Eighteen would be a count best left aside, so simply: a minibinder for a Streptomyces protein

The target is an HTH hxlR-type domain-containing protein from Streptomyces.

Target sequence: MLALPAAQVARALTVLSHPGLIRLVTDIDDNGPLHRRLLGRTFSDLPRHQVRSALDIARAHQLLRAGHRSEPCYALTTRGTDLADVYDTLARWARAQQAPASASDFLTRVQHTLALLRHDLVVSTATDNTAGPPQAPHAVEGPLLPDADEAPSLHRPREAVSAWLSANSSVLVGSTRRSSAAARGESIR

Starting binder: PLREIIELLKRVLEETGDPTKVKEVAENYGLEDTKEYRQFEFILRTEPPEERVRKARELFERLLQ

Backbone model:
Amino acid sequence: MLALPAAQVARALTVLSHPGLIRLVTDIDDNGPLHRRLLGRTFSDLPRHQVRSALDIARAHQLLRAGHRSEPCYALTTRGTDLADVYDTLARWARAQQAPASASDFLTRVQHTLALLRHDLVVSTATDNTAGPPQAPHAVEGPLLPDADEAPSLHRPREAVSAWLSANSSVLVGSTRRSSAAARGESIR
Amino acid sequence: PLREIIELLKRVLEETGDPTKVKEVAENYGLEDTKEYRQFEFILRTEPPEERVRKARELFERLLQ
């Protein structure tokens, strides 16, 4: 599904799980550009370092842009707006599963779905590296996922995240991109 | 259905004048994860107390159009 290396995907999933980032991107998508003066009030329920980290992450990955000098606001780029849509998809999926609990707020549902995707990635990577009989029993540590039914399909969350990461992978994992023509080893026509 | 719950929230706001009561009703209906709830919460965080009822009413009216 994802064309990216597993370690790169894992780092991206960790970055996307940042609570300040989820709040920042989502609040701007919901309510429009956020004036710099309102940062303190908007995020008064979060530690200051989380808000600062979220702004740093969003700027580094081109999720936000500054407005005109006459309107000192943060606005989402197209990449940021698309990420907000991914977060909505993840929360909606979790709501349908009543996960992690029937009464859960948006941040909790998004973080839960991303945690399941990180776990799924770790399991997939481990099975790829293990030959022969399974090294660990199929019984998981406690009820990580119910065994009476298979875990709910992560197809929709995985597809949404994969699509966004594919379109934006060069930003999240590094600043330098290899040319496709150079990667093929052919001269330009 | 979300629309009917938004209608209820608007009615609670009109009857009580109390955004905290509206928040409680929305939470009882499990809306904490919705965009509509987040927009309402944003008003509570960013608007002065004297503006919250008016801004919330405007939000609900917009959402129901």
């Amino acid at each position: 599904m994802l064309a990216l290396p597993a370690a790169q995907v894992a780092r991206a999933l960790t970055v996307l799980s940042h609570p300040g980032l989820i709040r920042l991107v989502t609040d701007i998508d919901d309510n429009g550009p956020l004036h710099r003066r309102l940062l303190g009030r908007t995020f008064s329920d979060l530690p200051r370092h989380q808000v600062r980290s979220a702004l740093d992450i969003a700027r580094a990955h081109q999720l936000l842009r500054a407005g005109h000098r006459s309107e000192p606001c943060y606005a989402l780029t197209t990449r940021g707006t698309d990420l907000a849509d991914v977060y909505d998809t993840l929360a909606r999926w979790a709501r349908a599963q009543q996960a992690p609990a029937s009464a859960s707020d948006f941040l909790t549902r998004v973080q839960h779905t991303l945690a399941l995707l990180r776990h799924d990635l770790v399991v997939s990577t481990a099975t790829d590296n293990t030959a022969g009989p399974p090294q660990a029993p199929h019984a998981v540590e406690g009820p990580l996922l119910p065994d009476a039914d298979e875990a709910p399909s992560l197809h929709r969350p995985r597809e949404a995240v994969s699509a966004w990461l594919s379109a934006n992978s060069s930003v999240l994992v590094g600043s330098t991109r290899r040319s496709s023509a150079a990667a093929r080893g052919e001269s330009i026509r | 259905p979300l629309r009917e719950i938004i209608e209820l929230l608007k009615r609670v706001l009109e009857e009580t004048g109390d955004p905290t009561k509206v928040k409680e009703v929305a939470e009882n209906y499990g809306l904490e994860d919705t965009k509509e709830y987040r927009q309402f919460e944003f008003i509570l965080r960013t608007e002065p107390p004297e503006e919250r009822v008016r801004k919330a009413r405007e939000l609900f009216e917009r959402l129901l159009q």

Every structure and every claim about binding here comes from computation, not experiment.

The first step swaps the binder's Arg45 for serine, Arg45Ser, and the modelled interaction gets much weaker. In the starting design this arginine, on the third helix, forms a salt bridge with the target's Asp27 and a hydrogen bond to the backbone of its Thr42, despite lying near the target's like-charged Arg23. Serine is short and neutral, which may be why the variant has no reliable placement. Arg45 stays.

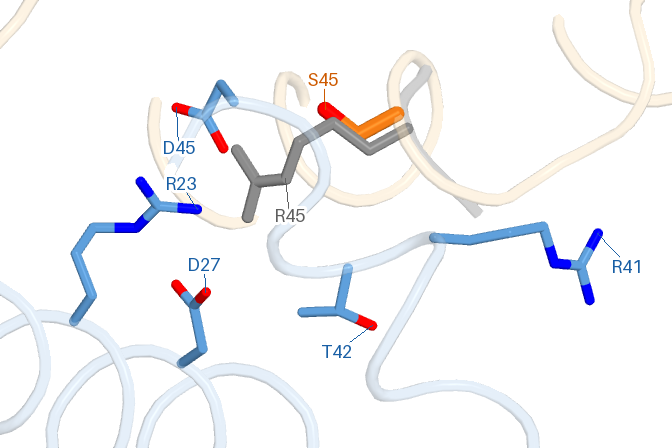
Arg45Ser laid onto the earlier pose near target Arg23, Asp27 and Thr42, with the old side chain gray, the new one orange and target residues blue. Only one of the repeated predictions is pictured each time, with dashes for its possible hydrogen bonds; some don't hold up in repeat predictions, and the text doesn't count them.

Next comes Glu32Gln, in a binder loop, which is expected to make a stronger binder. Both side chains rest against the target's Asp105, so the gain plausibly comes from removing a negative charge beside another while keeping the shape. The binder's Phe42 also picks up a contact with the target's Asp27. This becomes the best design so far.

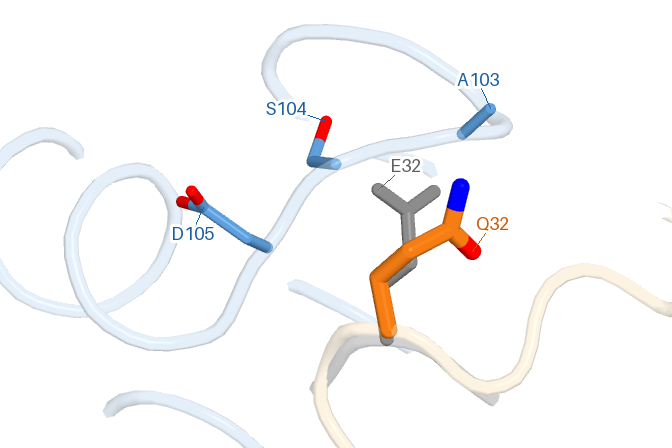
Glu32Gln beside target Ala103, Ser104 and Asp105.

With Asp33Tyr, Phe42Leu and Arg52Leu together, the modelled interaction gets much weaker, and no dependable pose emerges. The binder's Asp33 had been nestled among the target's Arg95, Asp105, Phe106 and Arg109, forming salt bridges with both arginines, which tyrosine cannot do. Binder Phe42 had touched target Asp27, Asn31, Leu34 and Thr42, while Arg52 had no regular partner. The lost charge is a likely suspect, but the swaps cannot be separated, and all are dropped.

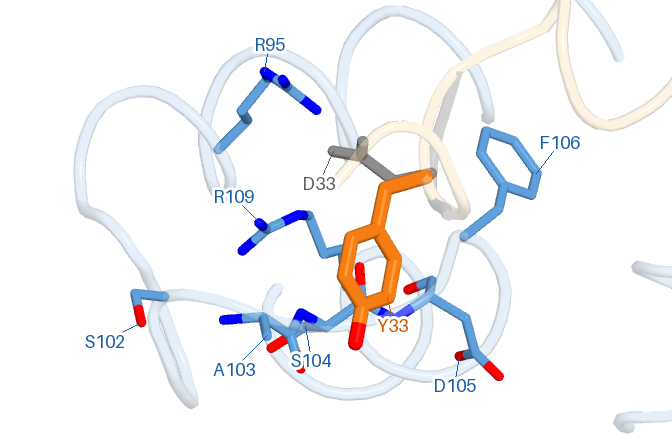
Asp33Tyr laid onto the earlier pose, near target Arg95, Asp105, Phe106 and Arg109.

Combining Gln32Asp, Phe42Trp and Arg45Leu gives what is expected to be a much weaker binder, with an uncertain position on the target. Aspartate returns a negative charge to the spot beside target Asp105, tryptophan needs more room than phenylalanine, and leucine cannot make arginine's salt bridge. Any of these could matter, and none is kept.

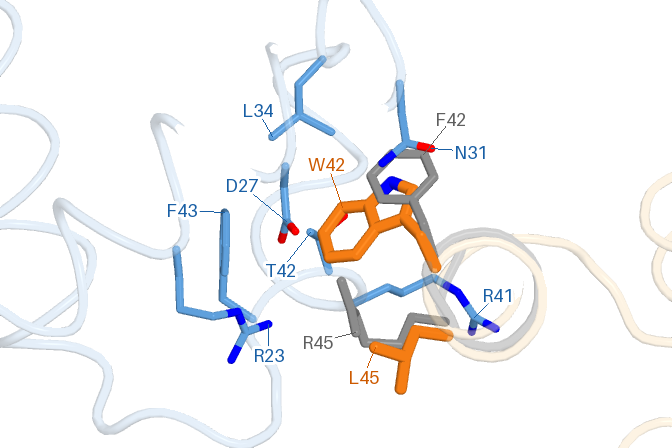
Phe42Trp and Arg45Leu laid onto the earlier pose, near target Asp27, Asn31, Leu34 and Thr42.

The next step brings Gln32Val, Asp33Ile and Thr46Phe, and the modelled interaction gets far weaker. Two polar loop residues that faced the target's charged Arg95, Asp105 and Arg109 become hydrophobic, and a large ring replaces the threonine lying against target Thr42. No convincing complex remains to show which change matters most, so the set is discarded.

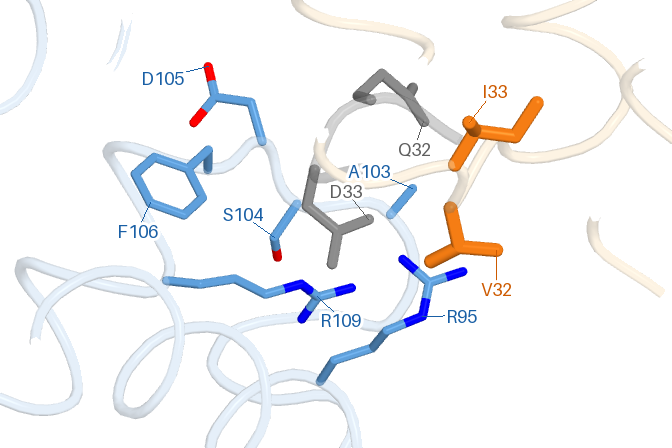
Asp33Ile and Gln32Val laid onto the earlier pose, near target Arg95, Asp105 and Arg109.

Asp33Asn, Lys35Glu and Phe42Glu together are expected to yield a much weaker binder. Asparagine keeps the shape of Asp33 but lacks the charge for its salt bridges. Glutamate at 35 puts an acid where lysine met the target's Asp30, and glutamate at 42 puts another near its Asp27. These mismatches may jointly explain why the binder finds no clear pose. The swaps are set aside.

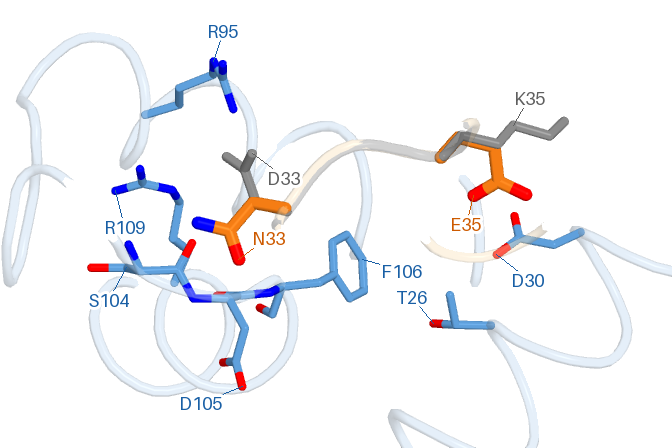
Asp33Asn and Lys35Glu laid onto the earlier pose, near target Asp30, Arg95 and Arg109.

Near the two ends of the binder come Pro1Ser, Leu2Ile and Leu63Ala, and the modelled interaction gets stronger. None of the old residues had a lasting target contact. Among the new ones, only Ile2 grazes the target, at Arg95, and binder Phe42 loses its contact with target Asp27. The contacts do not explain the gain, and no single swap can claim it. All three join the best design so far.

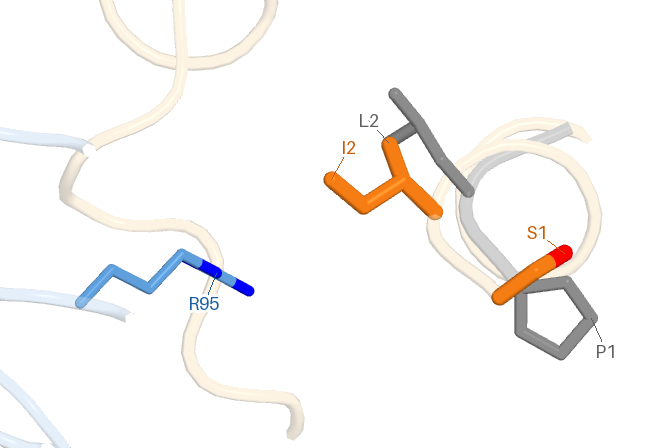
Leu2Ile and Pro1Ser, with target Arg95.

After Leu31Tyr, Gln32Lys and Gln39Glu, the design is expected to be a much weaker binder, and its placement is unclear. Leu31 had brushed the target's Arg95, Gln32 had leaned on its Asp105, and Gln39 had hydrogen-bonded to the backbone of its Asp30. Glutamate cannot donate that bond and brings like charges together, which could outweigh any attraction between the new lysine and Asp105. All three are dropped.

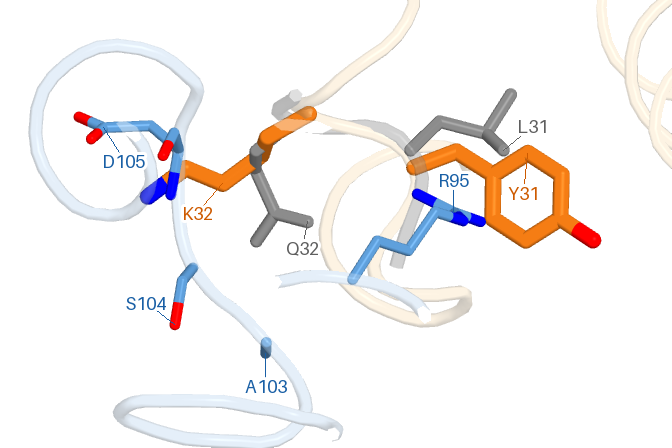
Gln32Lys and Leu31Tyr laid onto the earlier pose, near target Arg95 and Asp105.

Lys21Leu, on the binder's second helix, makes the modelled interaction much weaker. Neither lysine nor leucine holds a contact with the target, so the interface offers no explanation. Lys21 stays.

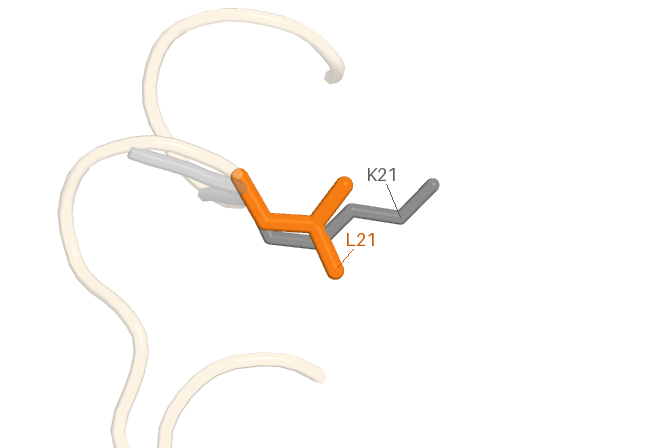
Lys21Leu, with no target residue close enough to draw.

Glu47Gln, in the loop after the third helix, is expected to give a far weaker binder. The glutamate had no consistent target partner, yet the variant cannot be placed reliably. Its charge might matter indirectly, but the contacts do not say. Glu47 stays.

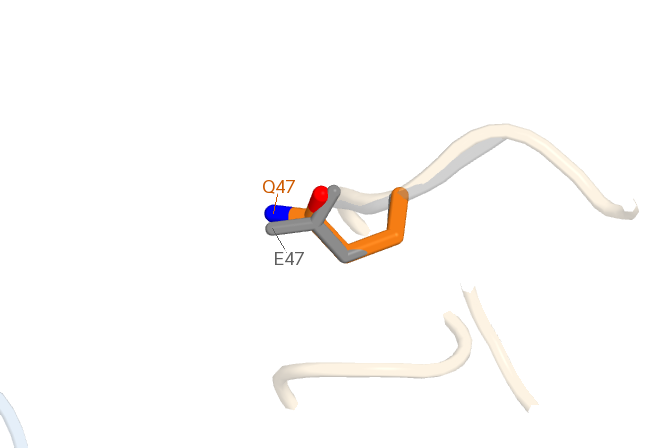
Glu47Gln laid onto the earlier pose, with no target residue close enough to draw.

With Arg45Lys, the modelled interaction gets much weaker. In the best design so far, the arginine's salt bridge is to the target's Asp45, whereas the lysine pairs with the target's Glu71. Since serine also fared poorly here, the site seems to need more than a positive charge, perhaps arginine's reach and broad hydrogen-bonding tip. Arginine is retained.

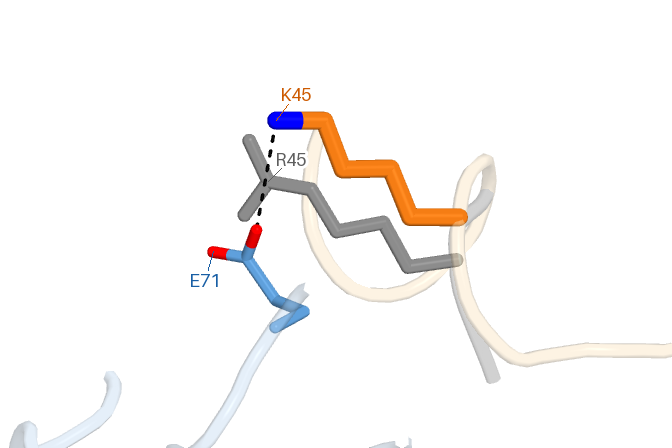
Arg45Lys with target Glu71, the old binder laid onto the new pose.

Phe42Arg is expected to produce a much weaker binder. The ring had rested on the target's Asn31 and Thr42, while arginine hydrogen-bonds to Asn31 and the binder shifts. Binder Gln32 trades target Asp105 for Arg95, binder Asp33 leaves target Arg95 and Asp105 for Ala91, and binder Thr34 meets target Arg92. The ring probably helps seat the helix, and with it the loop. Phe42 stays.

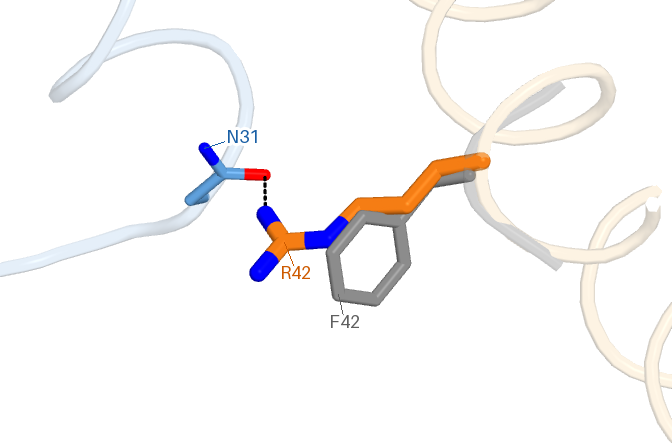
Phe42Arg with target Asn31, the old binder laid onto the new pose.

When Leu31Glu is tried, the modelled interaction gets weaker. The glutamate forms a salt bridge with the target's Arg95, which leucine only skimmed. That arginine already pairs with the binder's Asp33, so a second acid may add too little to make up for losing leucine's hydrophobic bulk. The swap is not kept.

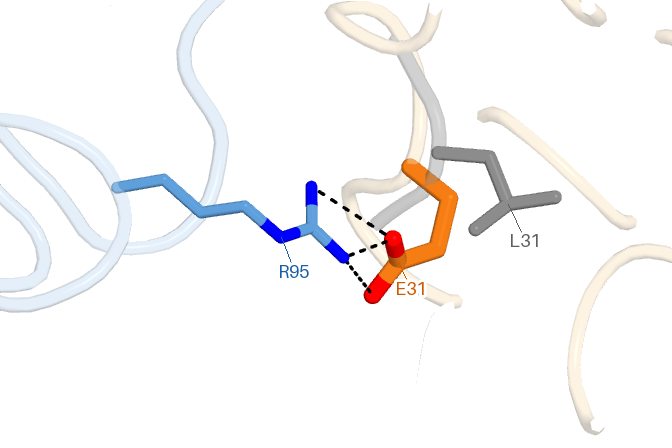
Leu31Glu beside target Arg95.

Glu41Met, on the third helix, is expected to make a stronger binder. Neither residue keeps a contact with the target, so the cause is not visible at the interface. Methionine suits helices and removes a charge, which might help indirectly. This is now the best design so far.

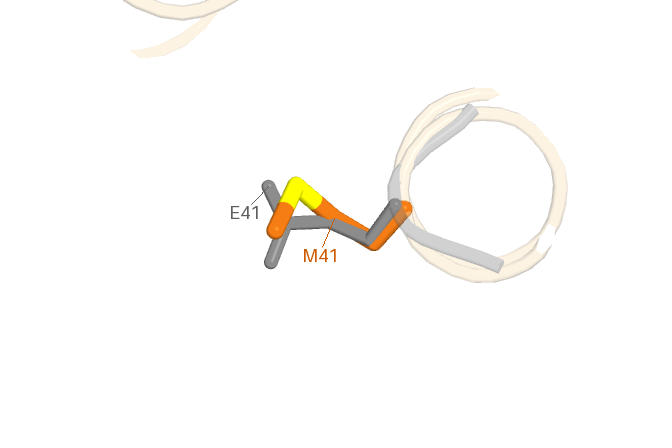
Glu41Met, with no target residue close enough to draw.

Lys35Met, Arg38Lys and Arg45Lys together leave the modelled interaction much weaker, with no trustworthy pose. Binder Lys35 had touched target Asp30. Binder Arg38 had lain against target Thr26 and Phe106 while forming salt bridges with both Asp30 and Asp88, an arrangement lysine may struggle to copy. But Arg45Lys was already costly alone, so the other two cannot be judged. None is carried forward.

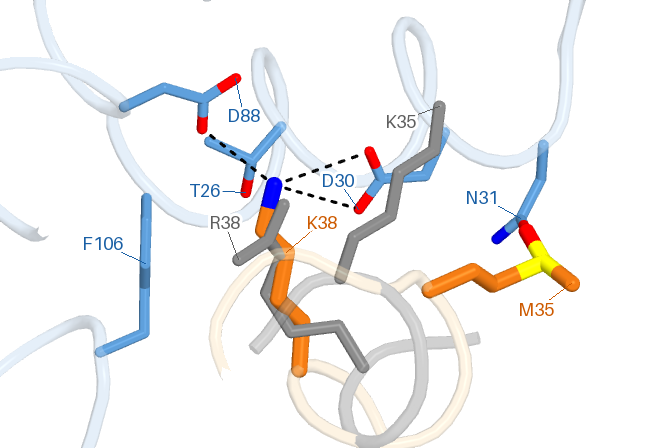
Arg38Lys and Lys35Met near target Thr26, Asp30, Asp88 and Phe106.

With Gln32Tyr, the design is expected to be a weaker binder. Tyrosine keeps the contact with target Asp105 and adds one with Ala103, but the backbone hydrogen bond from binder Gly30 to target Arg95 disappears. The larger ring may nudge the loop out of place. Glutamine stays.

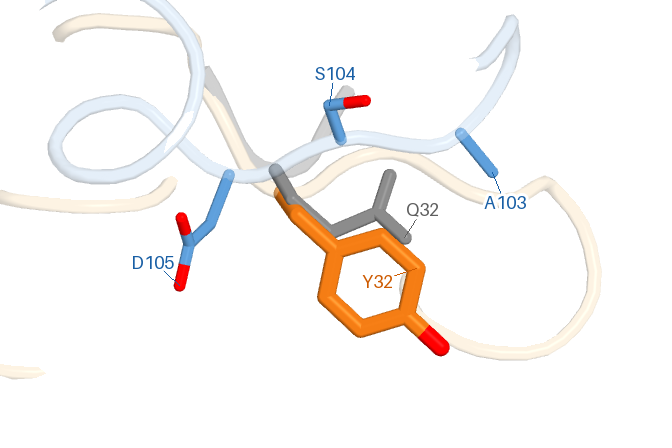
Gln32Tyr beside target Ala103, Ser104 and Asp105.

Gln32Leu makes the modelled interaction weaker as well. Leucine still touches the target's Asp105, but offers that acid no polar group. Taken with the glutamate and tyrosine results, this suggests a preference for a neutral, polar side chain of modest size. Glutamine is kept.

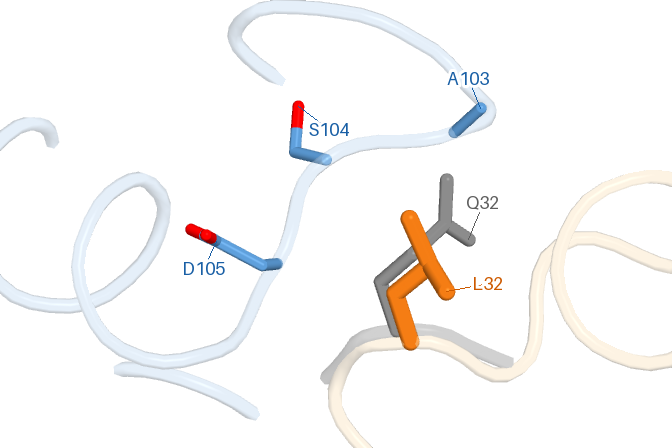
Gln32Leu beside target Ala103, Ser104 and Asp105.

Ile2Asp, Gly30Asp and Arg38Val combine into what is expected to be a much weaker binder, without a settled pose. Ile2 had only a glancing contact with target Arg95. Replacing Gly30 could strain the loop whose backbone bonds to that arginine, and valine cannot make Arg38's salt bridges to target Asp30 and Asp88. Their shares are unknown, and all three are dropped.

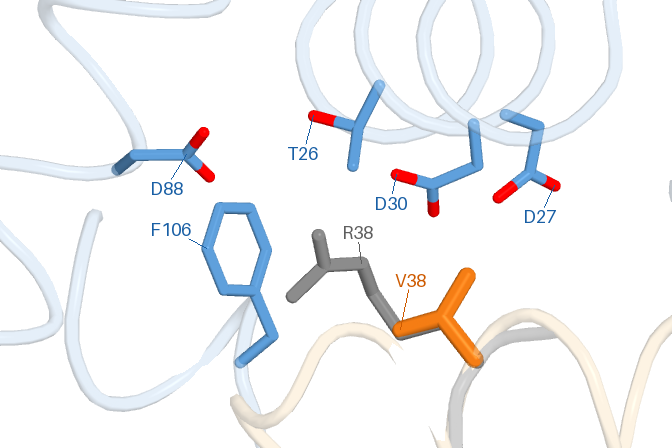
Arg38Val laid onto the earlier pose, near target Thr26, Asp30, Asp88 and Phe106.

The best design overall carries Pro1Ser, Leu2Ile, Glu32Gln, Glu41Met and Leu63Ala. It is expected to be a much stronger binder than the starting design, and its interface is predicted with confidence.

Final binder: SIREIIELLKRVLEETGDPTKVKEVAENYGLQDTKEYRQFMFILRTEPPEERVRKARELFERALQ

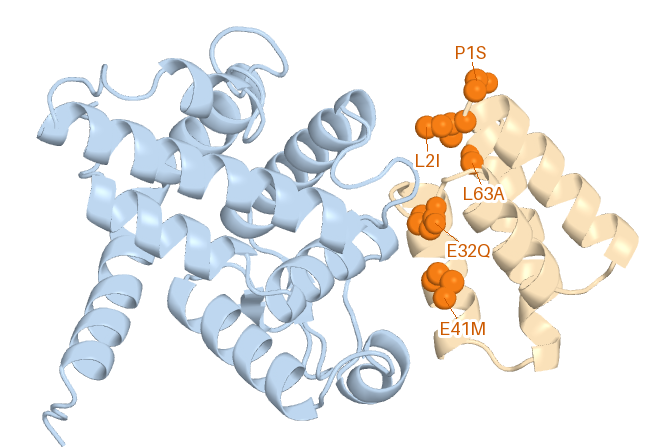
The whole final complex, with the target pale blue, the binder pale orange and side chains that differ from the start as orange spheres.

The predictions favor a binder that meets this target with one loop and the helix after it. In the loop, they favor Gly30 bonding through its backbone to target Arg95, leucine at 31, neutral and polar glutamine at 32 beside target Asp105, and aspartate at 33 between target Arg95 and Arg109. On the helix, the favored design sets Lys35, Arg38 and Gln39 around target Asp30, with Arg38 also reaching Asp88. It places a phenylalanine at 42 against target Asn31, Leu34 and Thr42, an arginine at 45 paired with target Asp45, and Thr46 bonding through its backbone to target Arg41. Positions 30, 33, 35, 38, 39 and 46 changed only in combinations, so their individual needs are inferred from contacts.

The predictions argue against glutamate at 31, an acidic, bulky or hydrophobic residue at 32, arginine at 42, and serine or even lysine at 45. They also favor keeping Lys21 and Glu47 and placing methionine at 41, although none of these holds a contact with the target.